User: The target is a bacterial DUF2835 family protein, with this sequence: MKQFTFRLSLSHDEVMLMYQGHAKRLVVRSEQGLTLELGIEKIRPFVAISGVHGYFRLKTQDDYRFISLERIN

The starting binder is a nanobody, numbered sequentially along its chain: EVQLVESGGGLVQPGGSLRLSCAASGFTISSYYMSWVRQAPGKGLEWIGRISKSGSTTYNPSLKSLVTISRDNSKNTLYLQMNSLRAEDTATYYCARNSESGWIMFYWGQGTTVTVSS

Predicted structure:
Amino acid sequence: MKQFTFRLSLSHDEVMLMYQGHAKRLVVRSEQGLTLELGIEKIRPFVAISGVHGYFRLKTQDDYRFISLERIN
Amino acid sequence: EVQLVESGGGLVQPGGSLRLSCAASGFTISSYYMSWVRQAPGKGLEWIGRISKSGSTTYNPSLKSLVTISRDNSKNTLYLQMNSLRAEDTATYYCARNSESGWIMFYWGQGTTVTVSS
Repeated sequence: MKQFTFRLSLSHDEVMLMYQGHAKRLVVRSEQGLTLELGIEKIRPFVAISGVHGYFRLKTQDDYRFISLERIN
Repeated sequence: EVQLVESGGGLVQPGGSLRLSCAASGFTISSYYMSWVRQAPGKGLEWIGRISKSGSTTYNPSLKSLVTISRDNSKNTLYLQMNSLRAEDTATYYCARNSESGWIMFYWGQGTTVTVSS
């Protein structure tokens, strides 16, 4: 199992662009150095009126299959 | 509307050099952090580096000696200079505009393919 930490900060308008399909890819650089592409469905539970903001932990299998995304603030 | 179009890819021999271009429209490139990212066939994304709003550059430490990011604000164009190319540098190269916060590579071009082979 692998873990990655990163900050997400998207404004309300940027989140709306994702829902409308205008943004093509959501890619972050983790604190562990790996560049990660996140599916929009993975961040949907964290969407608030101001957008998505916080400090997150991604857990994956050793082959990078998704296990969980958790806001750890 | 925001568009990014990469160009300058192609076949190059080992040891060669190549400059990639990213033409931006729908926004001013100096108003955002901009990044270069690559993806080799069958591999994950590899961040190359970024340029800040003020023009300051930051690079992936493993690539720092091989690459230079620059821009020409009058042409609204971002560049990636690559030197001493090797077979492992074969990849699709993307430019991206970061989110307003600068944390996320959010708007992407279609990519340009570089093949390093003899």

Reply: All structures and binding outcomes here are computed predictions, and none has been measured.

User: The first trial is M105I, in the binder's CDR3 loop. What happens?

Reply: Met105 lies against the target's Val27 and Val28 and forms a backbone hydrogen bond with Val27. The variant underperforms the starting design in silico and is set aside. Its binding position is too uncertain to describe contacts, but isoleucine branches close to the backbone and may fit less easily than flexible methionine.

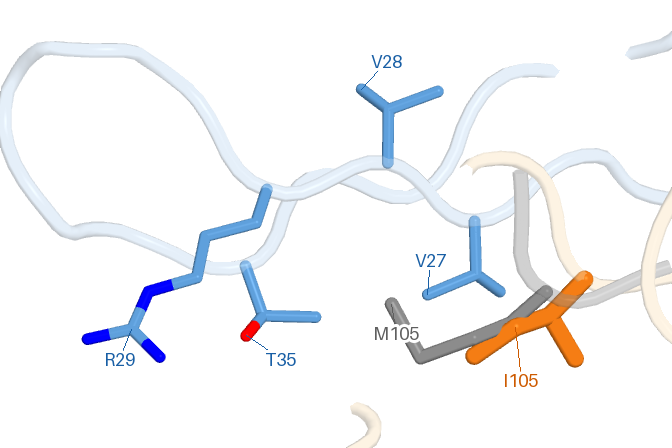
M105I beside target Val27, Val28, Arg29 and Thr35, with the old side chain gray, the new one orange and target residues blue. Throughout, dashed lines are the polar contacts of just the one model drawn; the description keeps to bonds found in a majority of the models.

User: What about I104M together with F106Y?

Reply: In CDR3, Ile104 touches the target's Leu8, Leu10 and Leu26, while Phe106 meets its Leu10, Glu14, Met18, Ala23 and Leu26. The pair gives a poorer predicted binder than the start. No reliable arrangement emerges. A longer chain or an added hydroxyl could disturb this largely hydrophobic patch, and either substitution may be responsible.

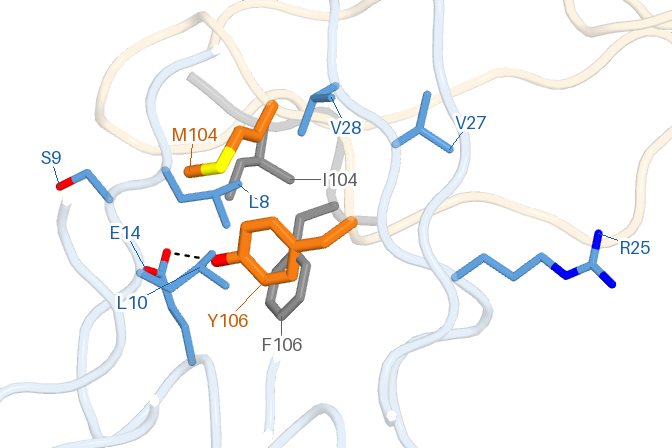
I104M and F106Y near target Leu8, Leu10, Glu14 and Arg25.

User: How does M105L fare?

Reply: This again replaces the methionine resting on target Val27 and Val28. It underperforms the start by a wide margin in silico. The binder cannot be placed with confidence. Since leucine is similar in size and also hydrophobic, the loss suggests that shape matters here.

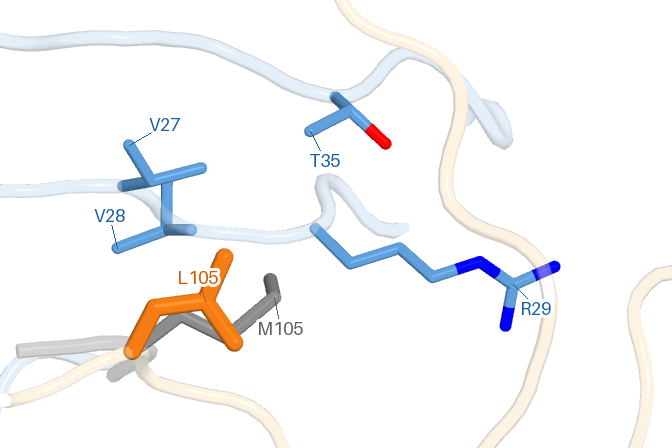
M105L, laid onto the earlier design's pose, with target Val27, Val28, Arg29 and Thr35.

User: And W103V?

Reply: Trp103, also in CDR3, leans on the target's Arg7. With valine, the design is a poorer predicted binder than the start. Its contacts are uncertain, though valine may give up the broad ring surface against the arginine while offering no polar interaction in return.

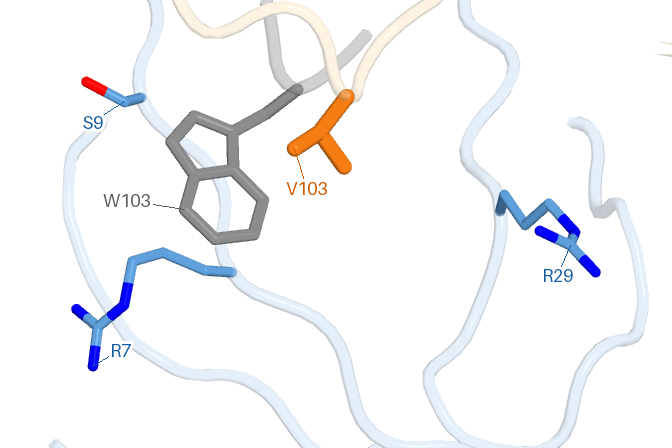
W103V with target Arg7, Ser9 and Arg29.

User: What comes of combining S99P and I104M?

Reply: Ser99 in CDR3 only grazes target Ser9, Leu10 and Glu14, while Ile104 sits among the target's leucines. The combination underperforms in silico, so the start remains the best design so far. There is no dependable model of the new interface. Proline could restrict the loop's backbone, but its effect cannot be separated from the methionine's.

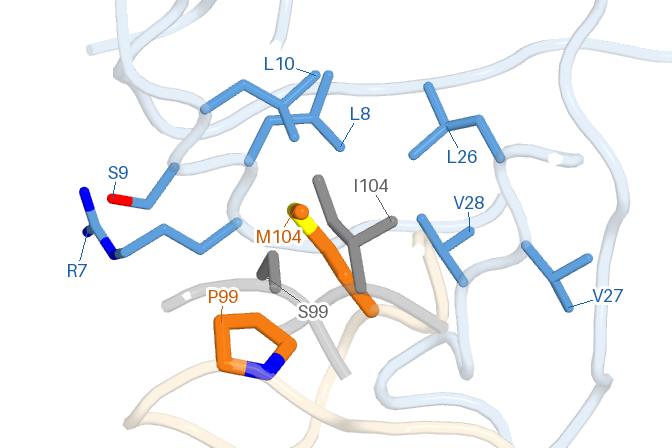
S99P and I104M near target Leu8, Ser9, Leu10 and Leu26.

User: What does W103T do?

Reply: It removes the tryptophan ring that rests on target Arg7. This variant outperforms the start in silico and becomes the best design so far. Thr103 touches the target's Arg7 and Leu8 and hydrogen-bonds to its Ser9 backbone. Binder Phe106 also reaches target Leu17, and binder Trp108 gains a hydrogen bond to the target's Arg25 backbone. Threonine resembles valine in shape, so its hydroxyl probably explains their different outcomes.

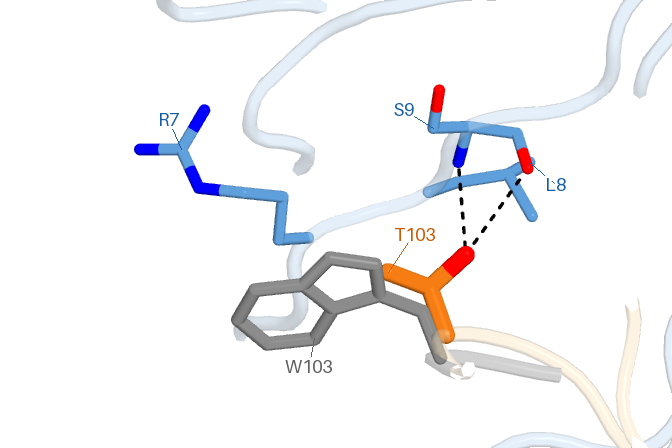
W103T beside target Arg7, Leu8 and Ser9.

User: How about K53P, in CDR2?

Reply: Lys53 has no lasting contact with the target. Predicted binding is about level with the W103T design, and the substitution is not kept. Proline makes no stable contact either, which probably explains the indifference.

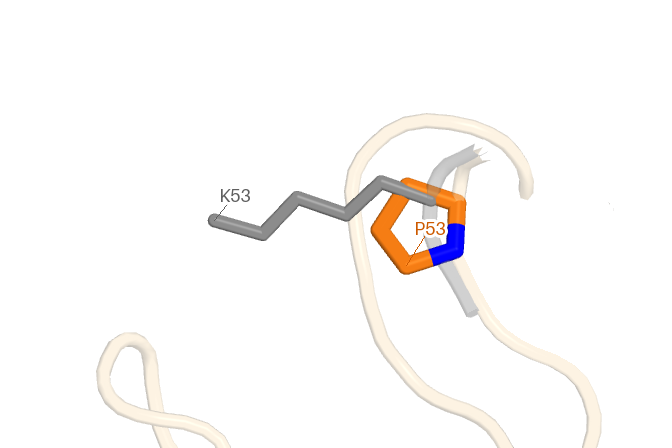
K53P, with no target residue close enough to be drawn.

User: What happens with T58E and F106L together?

Reply: Thr58 in CDR2 makes no consistent contact, while Phe106 now touches target Leu10, Glu14, Leu17, Ala23 and Leu26. The result is a better predicted binder, and both substitutions join W103T in the best design so far.

Glu58 forms a salt bridge with target Arg29. Leu106 meets the target's Glu14, Met18 and Ala23 and makes backbone hydrogen bonds with its Lys24 and Arg25. Meanwhile, binder Thr103 loses its packing and Trp108 its hydrogen bond. Both charge pairing and closer backbone pairing could help, but this trial cannot divide the credit.

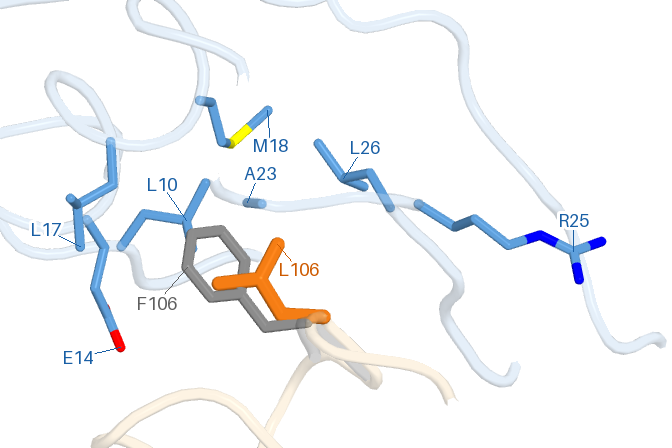
F106L among target Glu14, Met18, Ala23 and Arg25.

User: What is the effect of S99V?

Reply: Ser99 merely brushes target Ser9, Leu10 and Glu14. Valine makes a far poorer predicted binder than the best design so far. No trustworthy placement results, and the serine's light contacts do not explain so large a loss. Perhaps the loop cannot accommodate a branched, nonpolar group here.

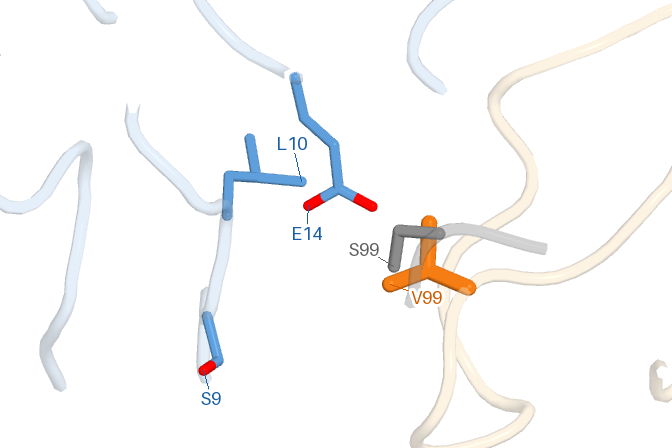
S99V near target Ser9, Leu10 and Glu14.

User: And S101T with L106V?

Reply: Ser101 in CDR3 rests on target Ser9 and hydrogen-bonds to its backbone. Leu106 touches target Glu14, Met18 and Ala23 and pairs with the backbone at Lys24 and Arg25. In silico, the variant badly underperforms the best design so far. Its bound geometry is unresolved. Both new residues branch next to the backbone and might disturb those hydrogen bonds, though neither is tested alone.

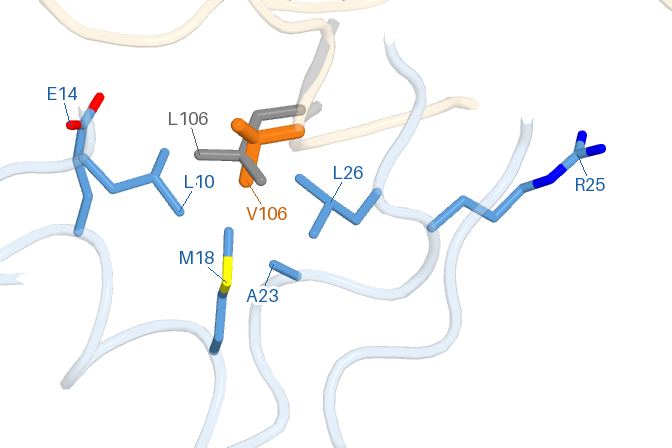
L106V with target Glu14, Met18, Ala23 and Arg25.

User: How does T103D turn out?

Reply: At this stage, Thr103 contributes a hydrogen bond to the target's Ser9 backbone. Aspartate outperforms it in silico and is carried forward. Asp103 only skims target Arg7, Ser9, Val27 and Val28. Binder Tyr107 gains contact with target His22, while binder Ser101 stops packing against Ser9. These contacts do not clearly explain the gain, although attraction between the negative aspartate and the positive Arg7 is plausible.

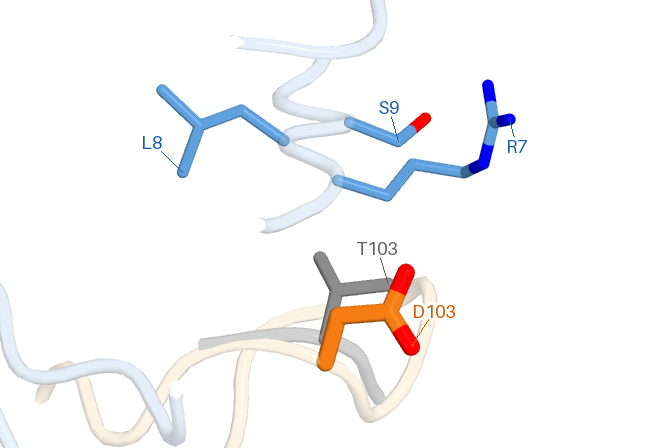
T103D beside target Arg7, Leu8 and Ser9.

User: What about E100Q?

Reply: Glu100 in CDR3 touches target Glu14 and hydrogen-bonds to it through the backbone, bringing like charges close together. The variant roughly matches the best design so far in silico, so Glu100 stays. Glutamine keeps the contact and the hydrogen bond without the charge, which suggests that the repulsion costs little.

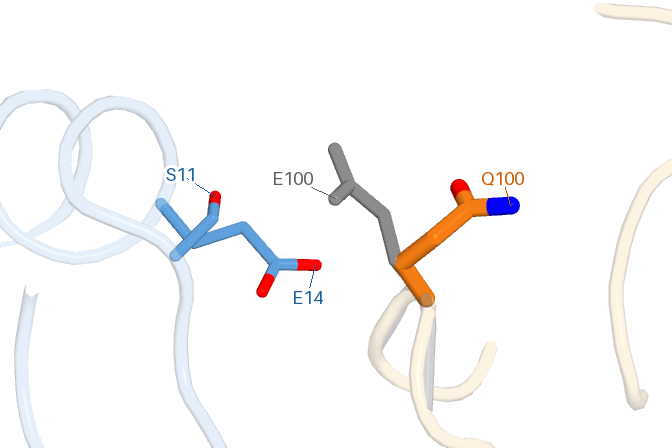
E100Q with target Ser11 and Glu14.

User: What does S99A give?

Reply: Ser99 still has only glancing contact with target Ser9, Leu10 and Glu14. The alanine variant is a poorer predicted binder and is dropped. Ala99 grazes target Leu10 and Glu14, and binder Ile104 loses contact with target Leu26. Since valine and the smaller alanine both fall short, bulk alone seems an unlikely cause. The serine hydroxyl may help shape the loop.

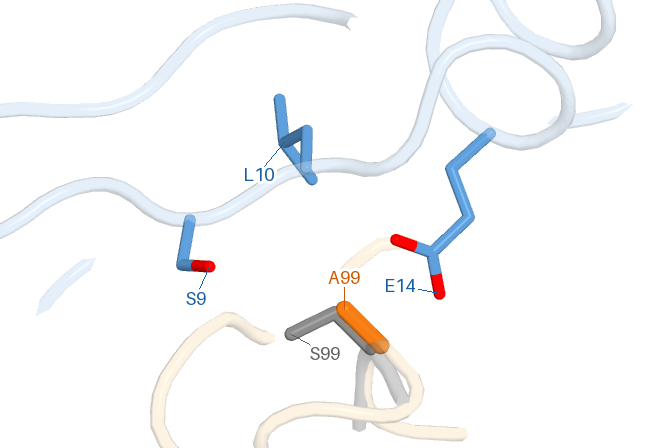
S99A near target Ser9, Leu10 and Glu14.

User: What if L106F restores the original residue?

Reply: Leu106 lies against target Glu14, Met18 and Ala23, with a backbone hydrogen bond to Arg25. The reversal underperforms the best design so far in silico. Phenylalanine additionally reaches target Leu10 and Leu26, but the backbone bond disappears, perhaps because the ring holds the chains apart. This supports leucine in its own right, while leaving the contribution of binder Glu58 unknown.

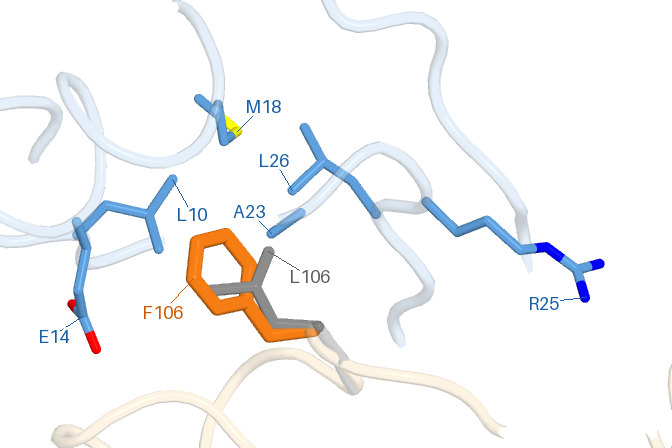
L106F among target Leu10, Glu14, Met18, Ala23, Arg25 and Leu26.

User: How do E100Q and D103T fare together?

Reply: Glu100 touches and hydrogen-bonds to target Glu14, and Asp103 sits lightly by target Arg7, Ser9, Val27 and Val28. Changing both yields a poorer predicted binder than the best design so far. Gln100 retains the backbone bond but not the packing, and Thr103 makes only faint contacts. Because E100Q alone changes little, losing the aspartate is the likelier cause.

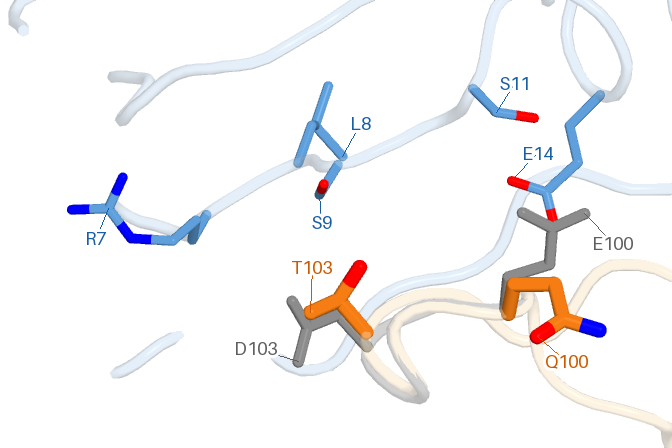
E100Q and D103T near target Arg7, Ser9, Ser11 and Glu14.

User: What happens with I104V?

Reply: Ile104 currently contacts target Leu8, Leu10, Leu26 and Val28. Valine makes a better predicted binder, and this becomes the best design so far. Val104 keeps just Leu10 and Leu26, but its neighbors gain: Ser101 again rests on target Ser9, and Asp103 meets target Arg7 and hydrogen-bonds to the Ser9 backbone. Binder Tyr107 loses target His22. Trimming a carbon may let the loop settle closer while keeping a hydrophobic anchor.

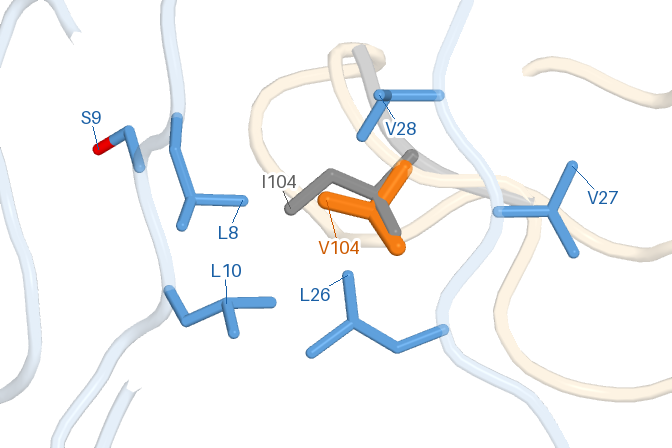
I104V with target Leu8, Leu10, Leu26 and Val28.

User: And M105F?

Reply: Met105 still lies on target Val27 and Val28, with its backbone bonded to Val27. Phenylalanine underperforms it heavily in silico and is not kept. The variant preserves those interactions and adds target Arg29, while binder Asp103 loses its packing against target Arg7. The contacts hardly account for the size of the drop, but a rigid ring, like the branched side chains, may fit less well than methionine.

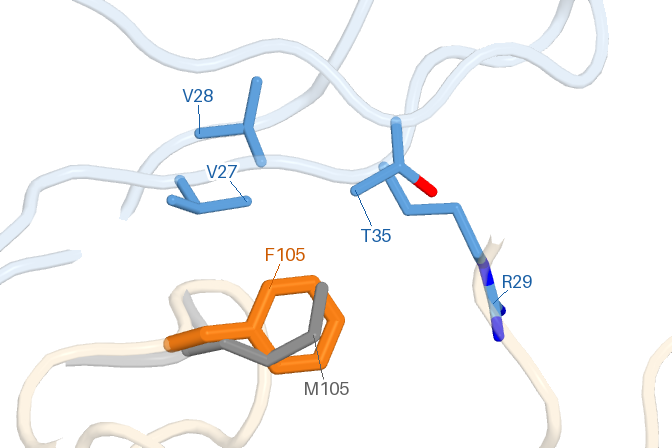
M105F beside target Val27, Val28, Arg29 and Thr35.

User: What about M105E with L106W?

Reply: Met105 covers target Val27 and Val28, Leu106 meets target Glu14, Met18 and Ala23, and both pair with the target's backbone. This variant is a far poorer predicted binder than the best design so far.

Glu105 keeps its backbone bond and forms a salt bridge with target Arg29, but loses the valine packing. Trp106 adds target Leu17 and Leu26 but gives up the bond to Arg25. Binder Leu45 trades target Val27 for Glu37, binder Val104 gains target Val28, and binder Ser101 and Asp103 lose packing. Charge on a hydrophobic surface, excess bulk, or both could be responsible.

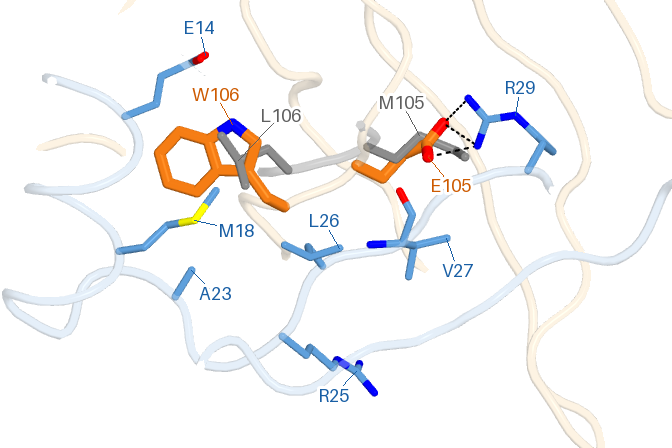
M105E and L106W near target Met18, Arg25, Leu26, Val27 and Arg29.

User: Which design is best overall?

Reply: The design carrying T58E, W103D, I104V and F106L is a far better predicted binder than the start, and its interface is modelled with confidence. Its sequence is: EVQLVESGGGLVQPGGSLRLSCAASGFTISSYYMSWVRQAPGKGLEWIGRISKSGSTEYNPSLKSLVTISRDNSKNTLYLQMNSLRAEDTATYYCARNSESGDVMLYWGQGTTVTVSS

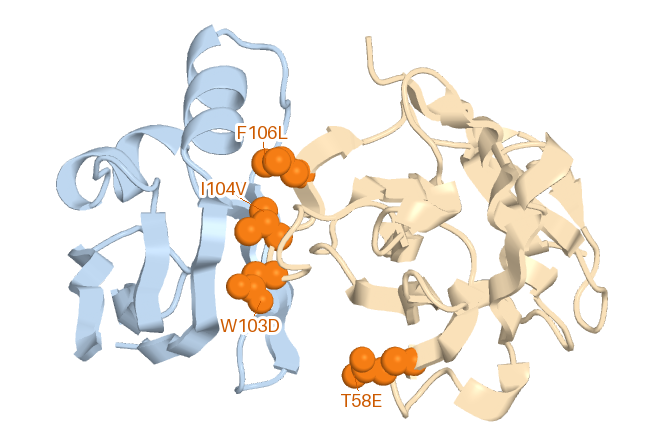
The whole final complex, with the target pale blue, the binder pale orange and the side chains that differ from the start as orange spheres.

User: What does this target want from a binder?

Reply: The predictions favor a CDR3 that pairs its backbone with the target's strand at Arg25 and Val27 and covers the nearby hydrophobic surface with moderately sized side chains. That means valine at 104 against target Leu10 and Leu26, flexible methionine at 105 over target Val27 and Val28, and leucine at 106 by target Met18 and Ala23.

Earlier in the loop, they favor small polar residues: serine at 99, and aspartate at 103 near target Arg7, with Ser101 bonding to the target's Ser9 backbone. Position 100 accepts glutamate or glutamine. Outside CDR3, binder Glu58 pairs with target Arg29, though its separate value is untested. Framework Leu45, Trp47 and Trp108, which are never varied, cover target Arg25, Val27, Arg29 and Thr35.

The predictions disfavor branched or aromatic replacements at 105, aromatic bulk at 106, and nonpolar residues at 99 or 103. On this surface, a side chain that touches more of the target can still give a poorer predicted binder, probably because it disturbs the backbone pairing or its neighbors' fit.